# Designing a nanobody against a RusA family endodeoxyribonuclease

The target is a bacterial RusA family crossover junction endodeoxyribonuclease.

Target sequence: MIWTDHSVIRGPMGGVLYPVCPVPAPRQVRSDKWKPRPMVQKYRAFRDHIRLLKPRVENGAEIIFYLPMPKSWSKKKKSEMDGQPHRQTPDLDNLAKSFLDSVFDSDAHFSALCLEKYWAKQGGIEVVNEQG

Starting nanobody, numbered sequentially: QVQLQESGGGLVQAGGSLRLSCAASGTDISTLPMGWYRQAPGKQREWVAGISIAGGTSYADFVKGRFTISRDNAKNTVFLQMNSLKPEDTAVYYCNRLIPYSDVDDLPWGKGTQVTVSS

A model of the two together, with the target as the first chain:
């Protein structure tokens, strides 16, 4: 719970924060039908979770990925890095593909989207739709 | 070390306007989502407005339509234009970077700037 409003979970940009760790889209191969690799299993679990949540994502939305800070970082390091830009893998476009493919059953098309990713204490995806 | 210096507060009559500034040092705000918070006596600090690195803005319902957040990355400064002020807006105003999940008490807060709106 990031905000004091008990009826809505709000992210730090005032959007809807989904407390689901972002997962990049994997390239699935033929053998994954029989014994999916762990990365494909993780993606499928993520997709199923997103589809239960049914996020509303409008054209022109900001989609903000929060990636968990490594457990190996000291308390001091985590304090310094919390909320800082995440500039490592997974790539931002792979995270967006995974999320959008999970939200939309058919081809999705947008003329505008903004994508950002940051370090955070826990994984999350915040969707900030334009004021409607 | 990160330092935040808020300014521009003061005493104003209801319906009036103020422009708050937040000068940052020890951090580059052009790479951070930034926001304004406020705290009235006896209350918890509450989020007021945010601005993303792409320039997207968002506002708490209680200030929507009256306040405008902006930034000047060259000056490493964030602003809050406050119009149509109400006595309920009386609080100390603070800026900081935005973080999810974490208790914001761990952030490096400035002294804030007092805004007092008389009826």
């Amino acid at each position: 719970m990031i905000w004091t409003d008990h009826s809505v979970i709000r992210g730090p940009m005032g959007g809807v924060l989904y407390p689901v760790c972002p997962v990049p889209a994997p390239r699935q191969v033929r053998s994954d039908k029989w014994k999916p690799r762990p990365m494909v299993q993780k993606y499928r679990a993520f997709r199923d979770h997103i589809r239960l949540l049914k996020p509303r994502v409008e054209n022109g939305a900001e989609i903000i990925f929060y990636l968990p800070m490594p457990k190996s970082w000291s308390k001091k390091k985590k304090s310094e890095m919390d909320g800082q830009p995440h500039r490592q893998t997974p790539d931002l476009d792979n995270l967006a593909k995974s999320f959008l493919d999970s939200v939309f059953d058919s081809d999705a098309h947008f003329s505008a989207l903004c994508l950002e990713k940051y370090w955070a204490k826990q994984g999350g995806i915040e969707v900030v739709n334009e004021q409607g | 070390q990160v330092q935040l210096q808020e300014s521009g507060g003061g005493l104003v009559q209801a319906g009036g306007s103020l422009r708050l500034s937040c000068a940052a040092s020890g951090t580059d705000i052009s790479t951070l989502p930034m926001g304004w918070y406020r705290q009235a006596p006896g209350k918890q600090r509450e989020w007021v407005a945010g601005i993303s690195i792409a320039g997207g803005t968002s506002y708490a319902d209680f200030v929507k339509g009256r306040f405008t957040i902006s930034r000047d990355n060259a000056k490493n400064t964030v602003f809050l234009q406050m119009n149509s002020l109400k006595p309920e807006d009386t609080a100390v105003y603070y800026c900081n970077r935005l973080i999810p999940y974490s208790d914001v008490d761990d952030l490096p807060w400035g002294k804030g700037t007092q805004v007092t709106v008389s009826s």

Every structure, and every gain, loss or tie in binding, is computed rather than measured.

## 1. G50T and S58P

In the G50T/S58P mutant, the binder's predicted hold on the target is much weaker. Both sites lie in CDR2. Thr50 packs on target Met13, which glycine only grazed, and hydrogen-bonds to the backbone of target Pro12, but the binder's framework Trp47 loses its own bond there. Proline cannot keep Ser58's hydrogen bond to the Met13 backbone. The parent, meaning the best design so far, remains the starting sequence.

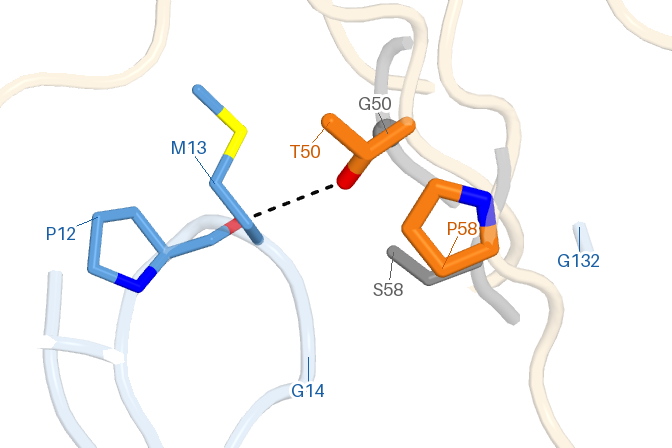
G50T and S58P near target Pro12, Met13 and Gly14, with old side chains gray, new ones orange and target residues blue. Each close-up shows one of several predicted models, with close polar atoms joined by dashes; some don't hold up in repeat predictions, and the text doesn't count them.

## 2. I51T and P100M

The I51T/P100M mutant will presumably bind far more weakly than the parent, and is dropped. In the parent, Ile51 hardly reaches target Met13, whereas Pro100 in CDR3 rests against target Pro12, Tyr66 and Ala120. No reliable complex is predicted for the mutant. Losing proline's rigid ring may loosen CDR3, although I51T could also contribute.

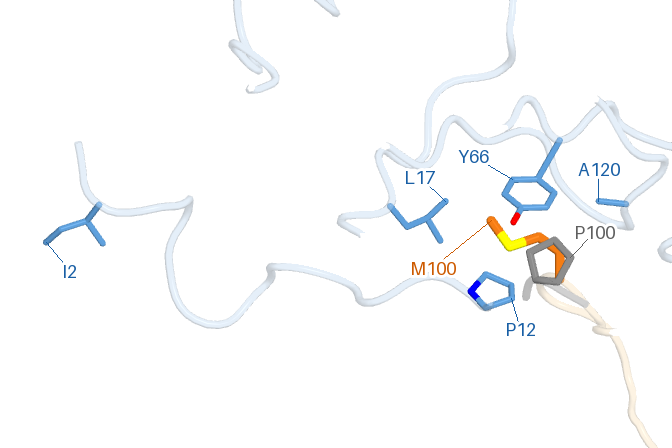
P100M beside target Pro12, Tyr66 and Ala120.

## 3. G50V and S102H

G50V with S102H renders the binder much less potent in the prediction, so the parent stays. In CDR3, His102 preserves serine's hydrogen bond to target Asp82 and adds packing on target Lys121. Val50 packs on target Met13, while the binder's Leu98 loses that contact. Crowding around Met13 is a possible cause, but the contacts do not clearly explain so large a loss.

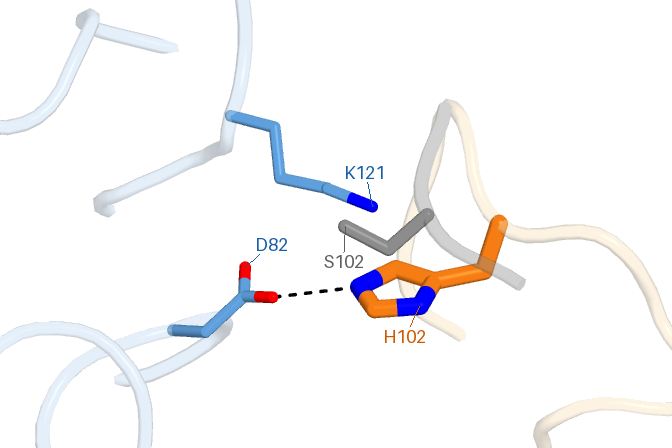
S102H beside target Asp82 and Lys121.

## 4. G50K and Y101H

It seems from the model that the G50K/Y101H mutant binds far less strongly than the parent, which is retained. Lys50 packs on target Met13 and forms a salt bridge with target Glu62, but the binder loses the hydrogen bonds from Ser52 to Glu62 and from Trp47 to target Pro12. In CDR3, Tyr101 lies against target Leu17, Pro19, Gln122 and Gly123 and hydrogen-bonds to the Gly123 backbone; the smaller histidine keeps only Leu17. The salt bridge apparently cannot repay these losses.

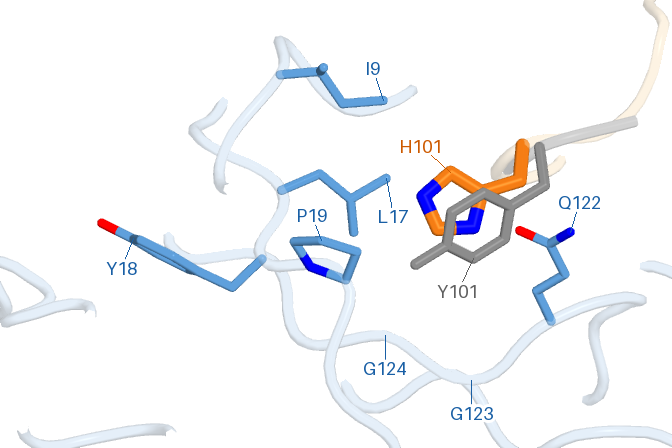
Y101H near target Leu17, Pro19, Gln122 and Gly123.

## 5. L32R and Y101N

Computed for L32R with Y101N: much weaker binding, and neither mutation is kept. The mutant has no dependable docked structure. Arginine puts a charge where Leu32 of CDR1 packs on target Gln84, and asparagine is probably too short to cover the patch that Tyr101 spans. Both replacements of Tyr101 fare badly, though each has a companion mutation.

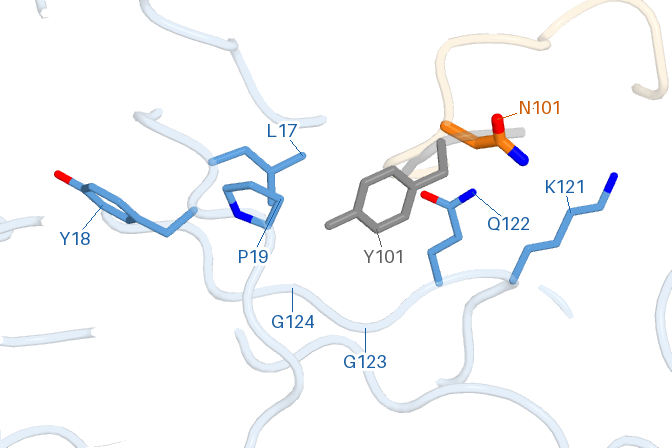
Y101N near target Leu17, Pro19 and Gly123.

## 6. P33L

Carrying P33L, the binder is predicted to outperform the parent, and this mutant becomes the new parent. Pro33 in CDR1 packs only on target Tyr118, while leucine reaches target Met13 as well. A longer hydrophobic side chain plausibly fills the space between the two. Other contacts shift: the binder's Leu32 eases away from target Gln84, and its Ser102 gains a hydrogen bond to target Lys121.

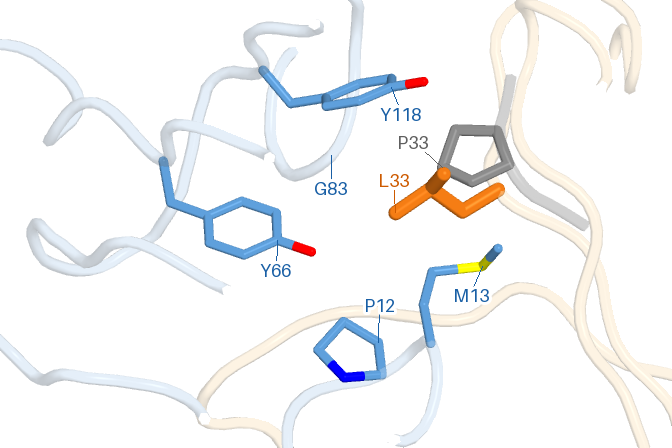
P33L with target Met13, Tyr66 and Tyr118.

## 7. S52H and P100I

In the S52H/P100I mutant, the modelled grip on the target is much weaker, and the parent stands. The model finds no convincing way to dock it. Ser52 in CDR2 hydrogen-bonds to target Glu62 and Glu116, an arrangement that a bulky imidazole may not fit. Isoleucine is hydrophobic but lacks the backbone constraint of Pro100. Either mutation could be responsible.

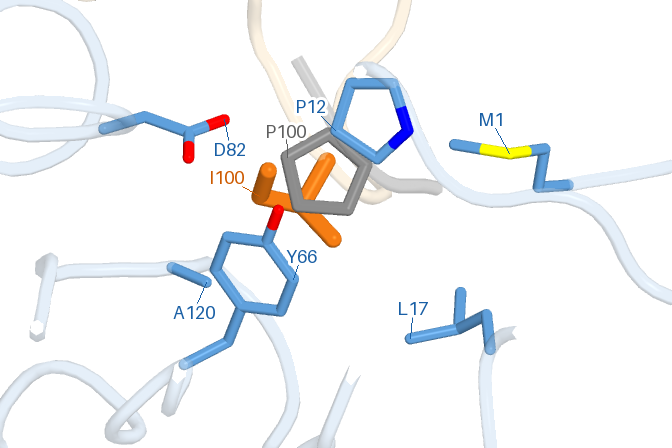
P100I beside target Pro12, Tyr66 and Ala120.

## 8. S102L

The S102L mutant will presumably bind on par with the parent, and is not adopted. Leucine gives up serine's hydrogen bond to target Lys121 and only brushes that residue. The bond therefore seems to contribute little, as is common when water can substitute for a polar partner.

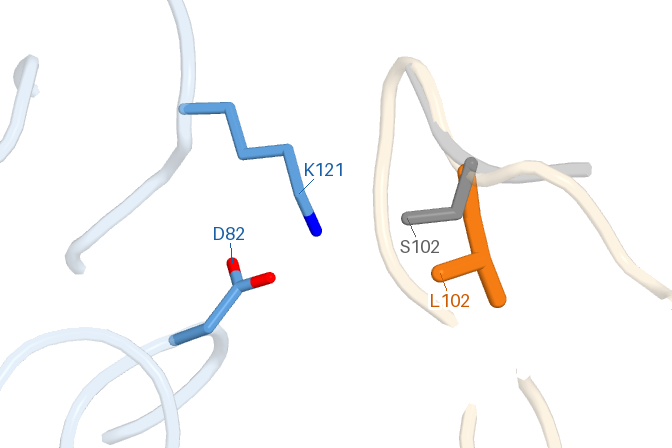
S102L beside target Asp82 and Lys121.

## 9. A54K and S58W

A54K with S58W makes the binder far less potent by prediction, so both are discarded. Ala54 in CDR2 sits against target Glu116, whereas lysine scarcely touches it and forms no salt bridge despite the opposite charge. Trp58 trades serine's hydrogen bond for packing that extends from target Met13 to Glu62 and Val128. The larger side chains may disturb the fit of CDR2, even though one makes more contact.

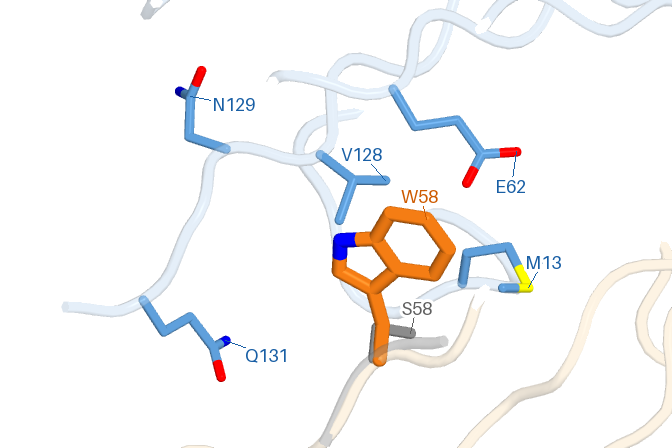
S58W near target Met13, Glu62 and Val128.

## 10. I53D and S58L

It appears from the calculation that the I53D/S58L mutant binds much less strongly than the parent, which is kept. Its placement on the target is uncertain. In the parent, Ile53 of CDR2 packs on target Pro85 and Tyr118. Aspartate would bring a negative charge to these rings, close to target Glu116, which is probably unfavorable. Leucine also removes the hydroxyl of Ser58 and adds bulk.

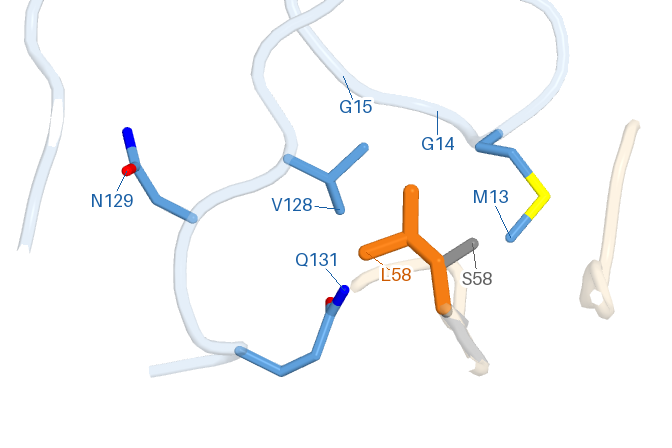
S58L near target Met13 and Val128, with the mutant laid onto the parent's pose.

## 11. S58G

Computed for S58G: essentially unaltered binding, so serine stays. Glycine loses the hydrogen bond and nearly all contact with target Met13, while the binder's Ser52 picks up packing there. The bond thus looks dispensable. The earlier losses with proline, tryptophan and leucine at 58 more likely reflect their shape or their companion mutations.

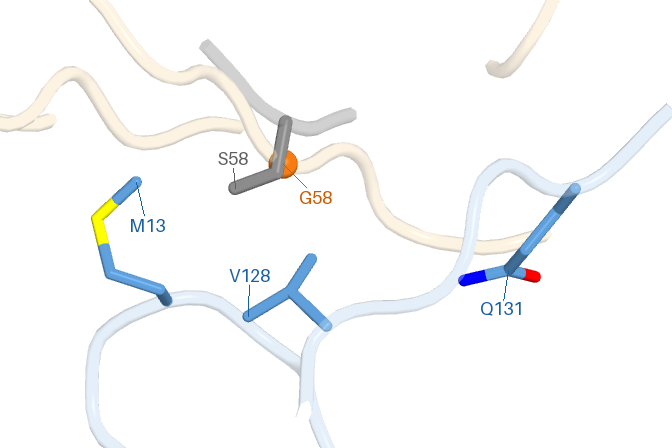
S58G near target Met13, Val128 and Gln131.

## 12. L33M and L98M

With L33M and L98M, the binder is expected to match the parent, and both leucines are retained. Met33 keeps target Tyr118 and exchanges target Met13 for Pro12 and Tyr66. Met98 in CDR3 keeps leucine's contact with Pro12 and adds Met13. This hydrophobic patch seems to accept similar side chains in different arrangements.

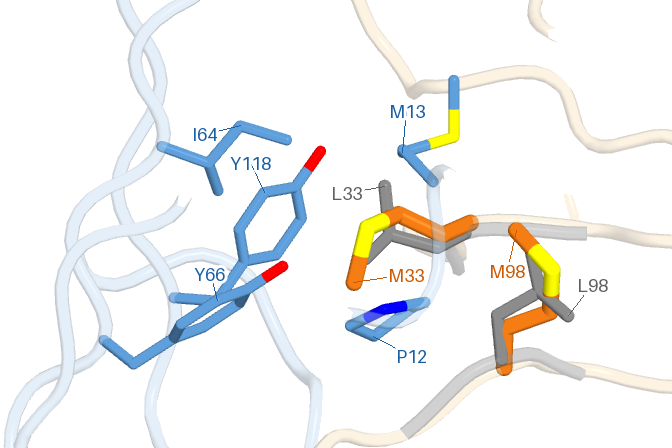
L33M and L98M among target Pro12, Met13, Tyr66 and Tyr118.

## 13. L32I and I51R

In the L32I/I51R mutant, the predicted hold on the target is stronger, and it becomes the parent. Ile32 packs on target Gln84, which leucine only skims in the previous parent. Next door, the binder's Leu33 gains target Ile64 and Tyr66, while its Ile53 shifts from target Tyr118 to Glu116. Arg51, like isoleucine, hardly meets target Met13. Better seating of CDR1 is a reasonable explanation, though the two mutations are not separated.

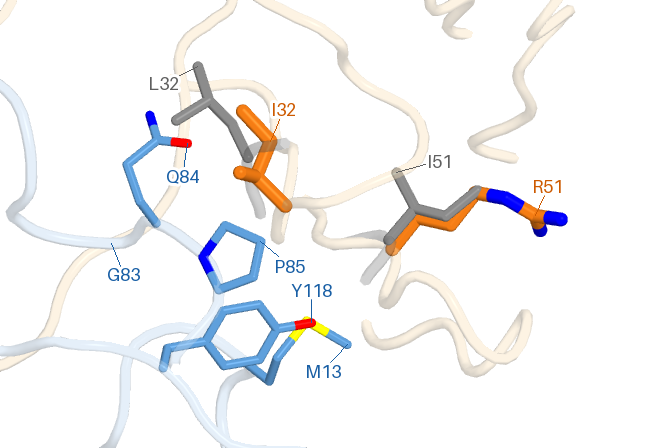
L32I and I51R with target Met13, Gln84 and Tyr118.

## 14. T31I and R51I

The T31I/R51I mutant will presumably bind about as well as the parent, which stays. In CDR1, isoleucine packs on target Pro85 just as threonine does, and position 51 remains marginal to the interface. Reverting Arg51 at no evident cost points toward Ile32 as the source of the preceding gain, unless T31I masks a loss.

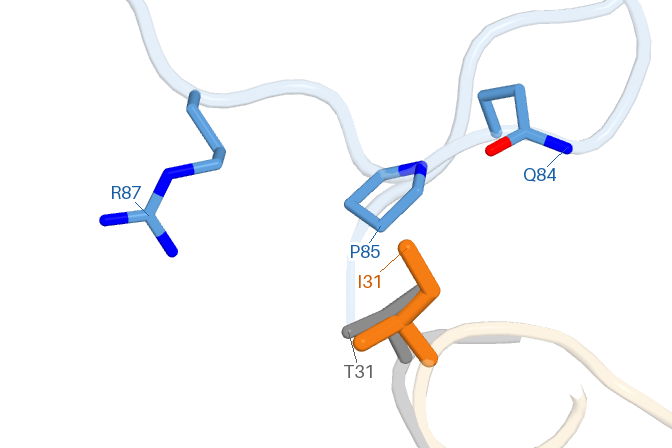
T31I beside target Gln84, Pro85 and Arg87.

## 15. I99V

I99V leaves the binder neither more nor less potent in the prediction, and is not carried forward. Valine in CDR3 packs on target Asp82 as isoleucine does, so the extra carbon appears unnecessary. The binder's Ser102 gains packing on target Lys121 without evident benefit.

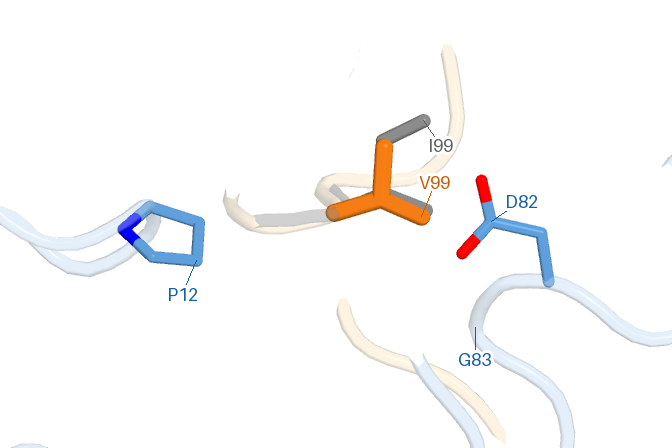
I99V near target Asp82 and Gly83.

## 16. R97Y and P100F

It seems from the model that the R97Y/P100F mutant binds far less strongly than the parent, and it is set aside. No trustworthy complex emerges. Arg97 in CDR3 hydrogen-bonds to the backbone of target Ser79 and Asp82, which tyrosine is unlikely to reproduce. Phenylalanine may be too large for Pro100's place against target Pro12, Tyr66 and Ala120, and it too lacks proline's constraint.

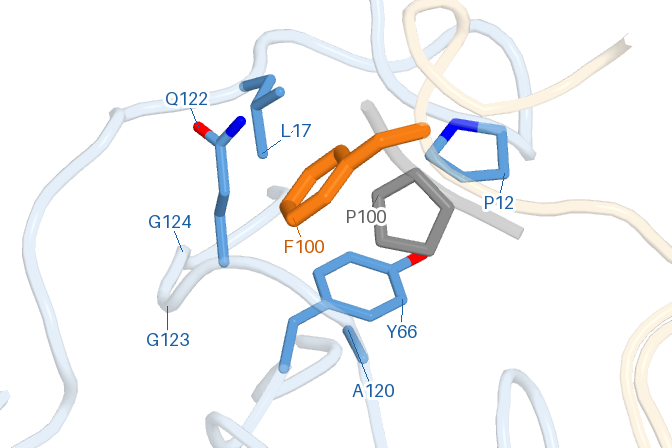
P100F beside target Pro12, Tyr66 and Ala120.

## What this target wants from a binder

The best design is mutant 13, which carries L32I, P33L and I51R. It is predicted to bind far better than the starting nanobody, with a confidently modelled interface.

Final sequence: QVQLQESGGGLVQAGGSLRLSCAASGTDISTILMGWYRQAPGKQREWVAGRSIAGGTSYADFVKGRFTISRDNAKNTVFLQMNSLKPEDTAVYYCNRLIPYSDVDDLPWGKGTQVTVSS

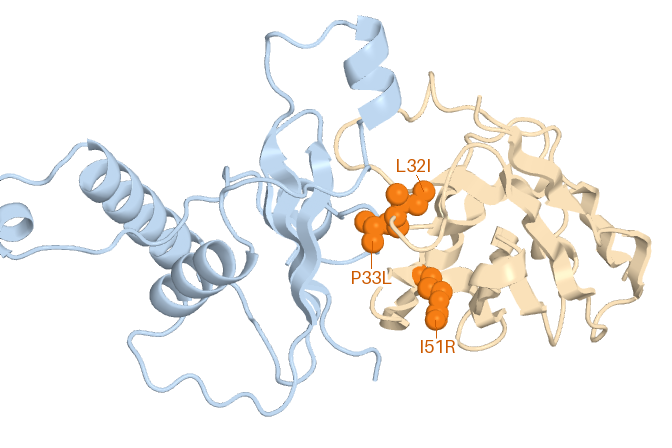
The final complex, with the target pale blue, the binder pale orange and side chains that differ from the start as orange spheres.

The predictions favor medium-sized hydrophobic residues in CDR1. The clearest case is leucine at 33, against target Met13, Ile64, Tyr66 and Tyr118. Isoleucine at 32, against target Gln84, probably helps too.

In CDR2, they favor keeping Gly50, Ser52 and Ala54 compact and Ile53 nonpolar. Ser52 and the backbone of Ala54 hydrogen-bond to the target's acidic side chains: Ser52 to Glu62 and Glu116, and Ala54 to Glu116. Serine or glycine serves at 58, and framework Trp47 lies against target Met13 and Gly14.

In CDR3, they favor Arg97 for its bonds to the target backbone, a rigid Pro100, and the broad aromatic face of Tyr101. Positions 31, 51, 98, 99 and 102 each accept at least one alternative with little predicted change.

The changes to avoid are added bulk at 50, 52, 54 or 58, a negative charge at 53, and replacement of Arg97, Pro100 or Tyr101. These warnings all come from double mutants, so the blame on any single position remains an inference.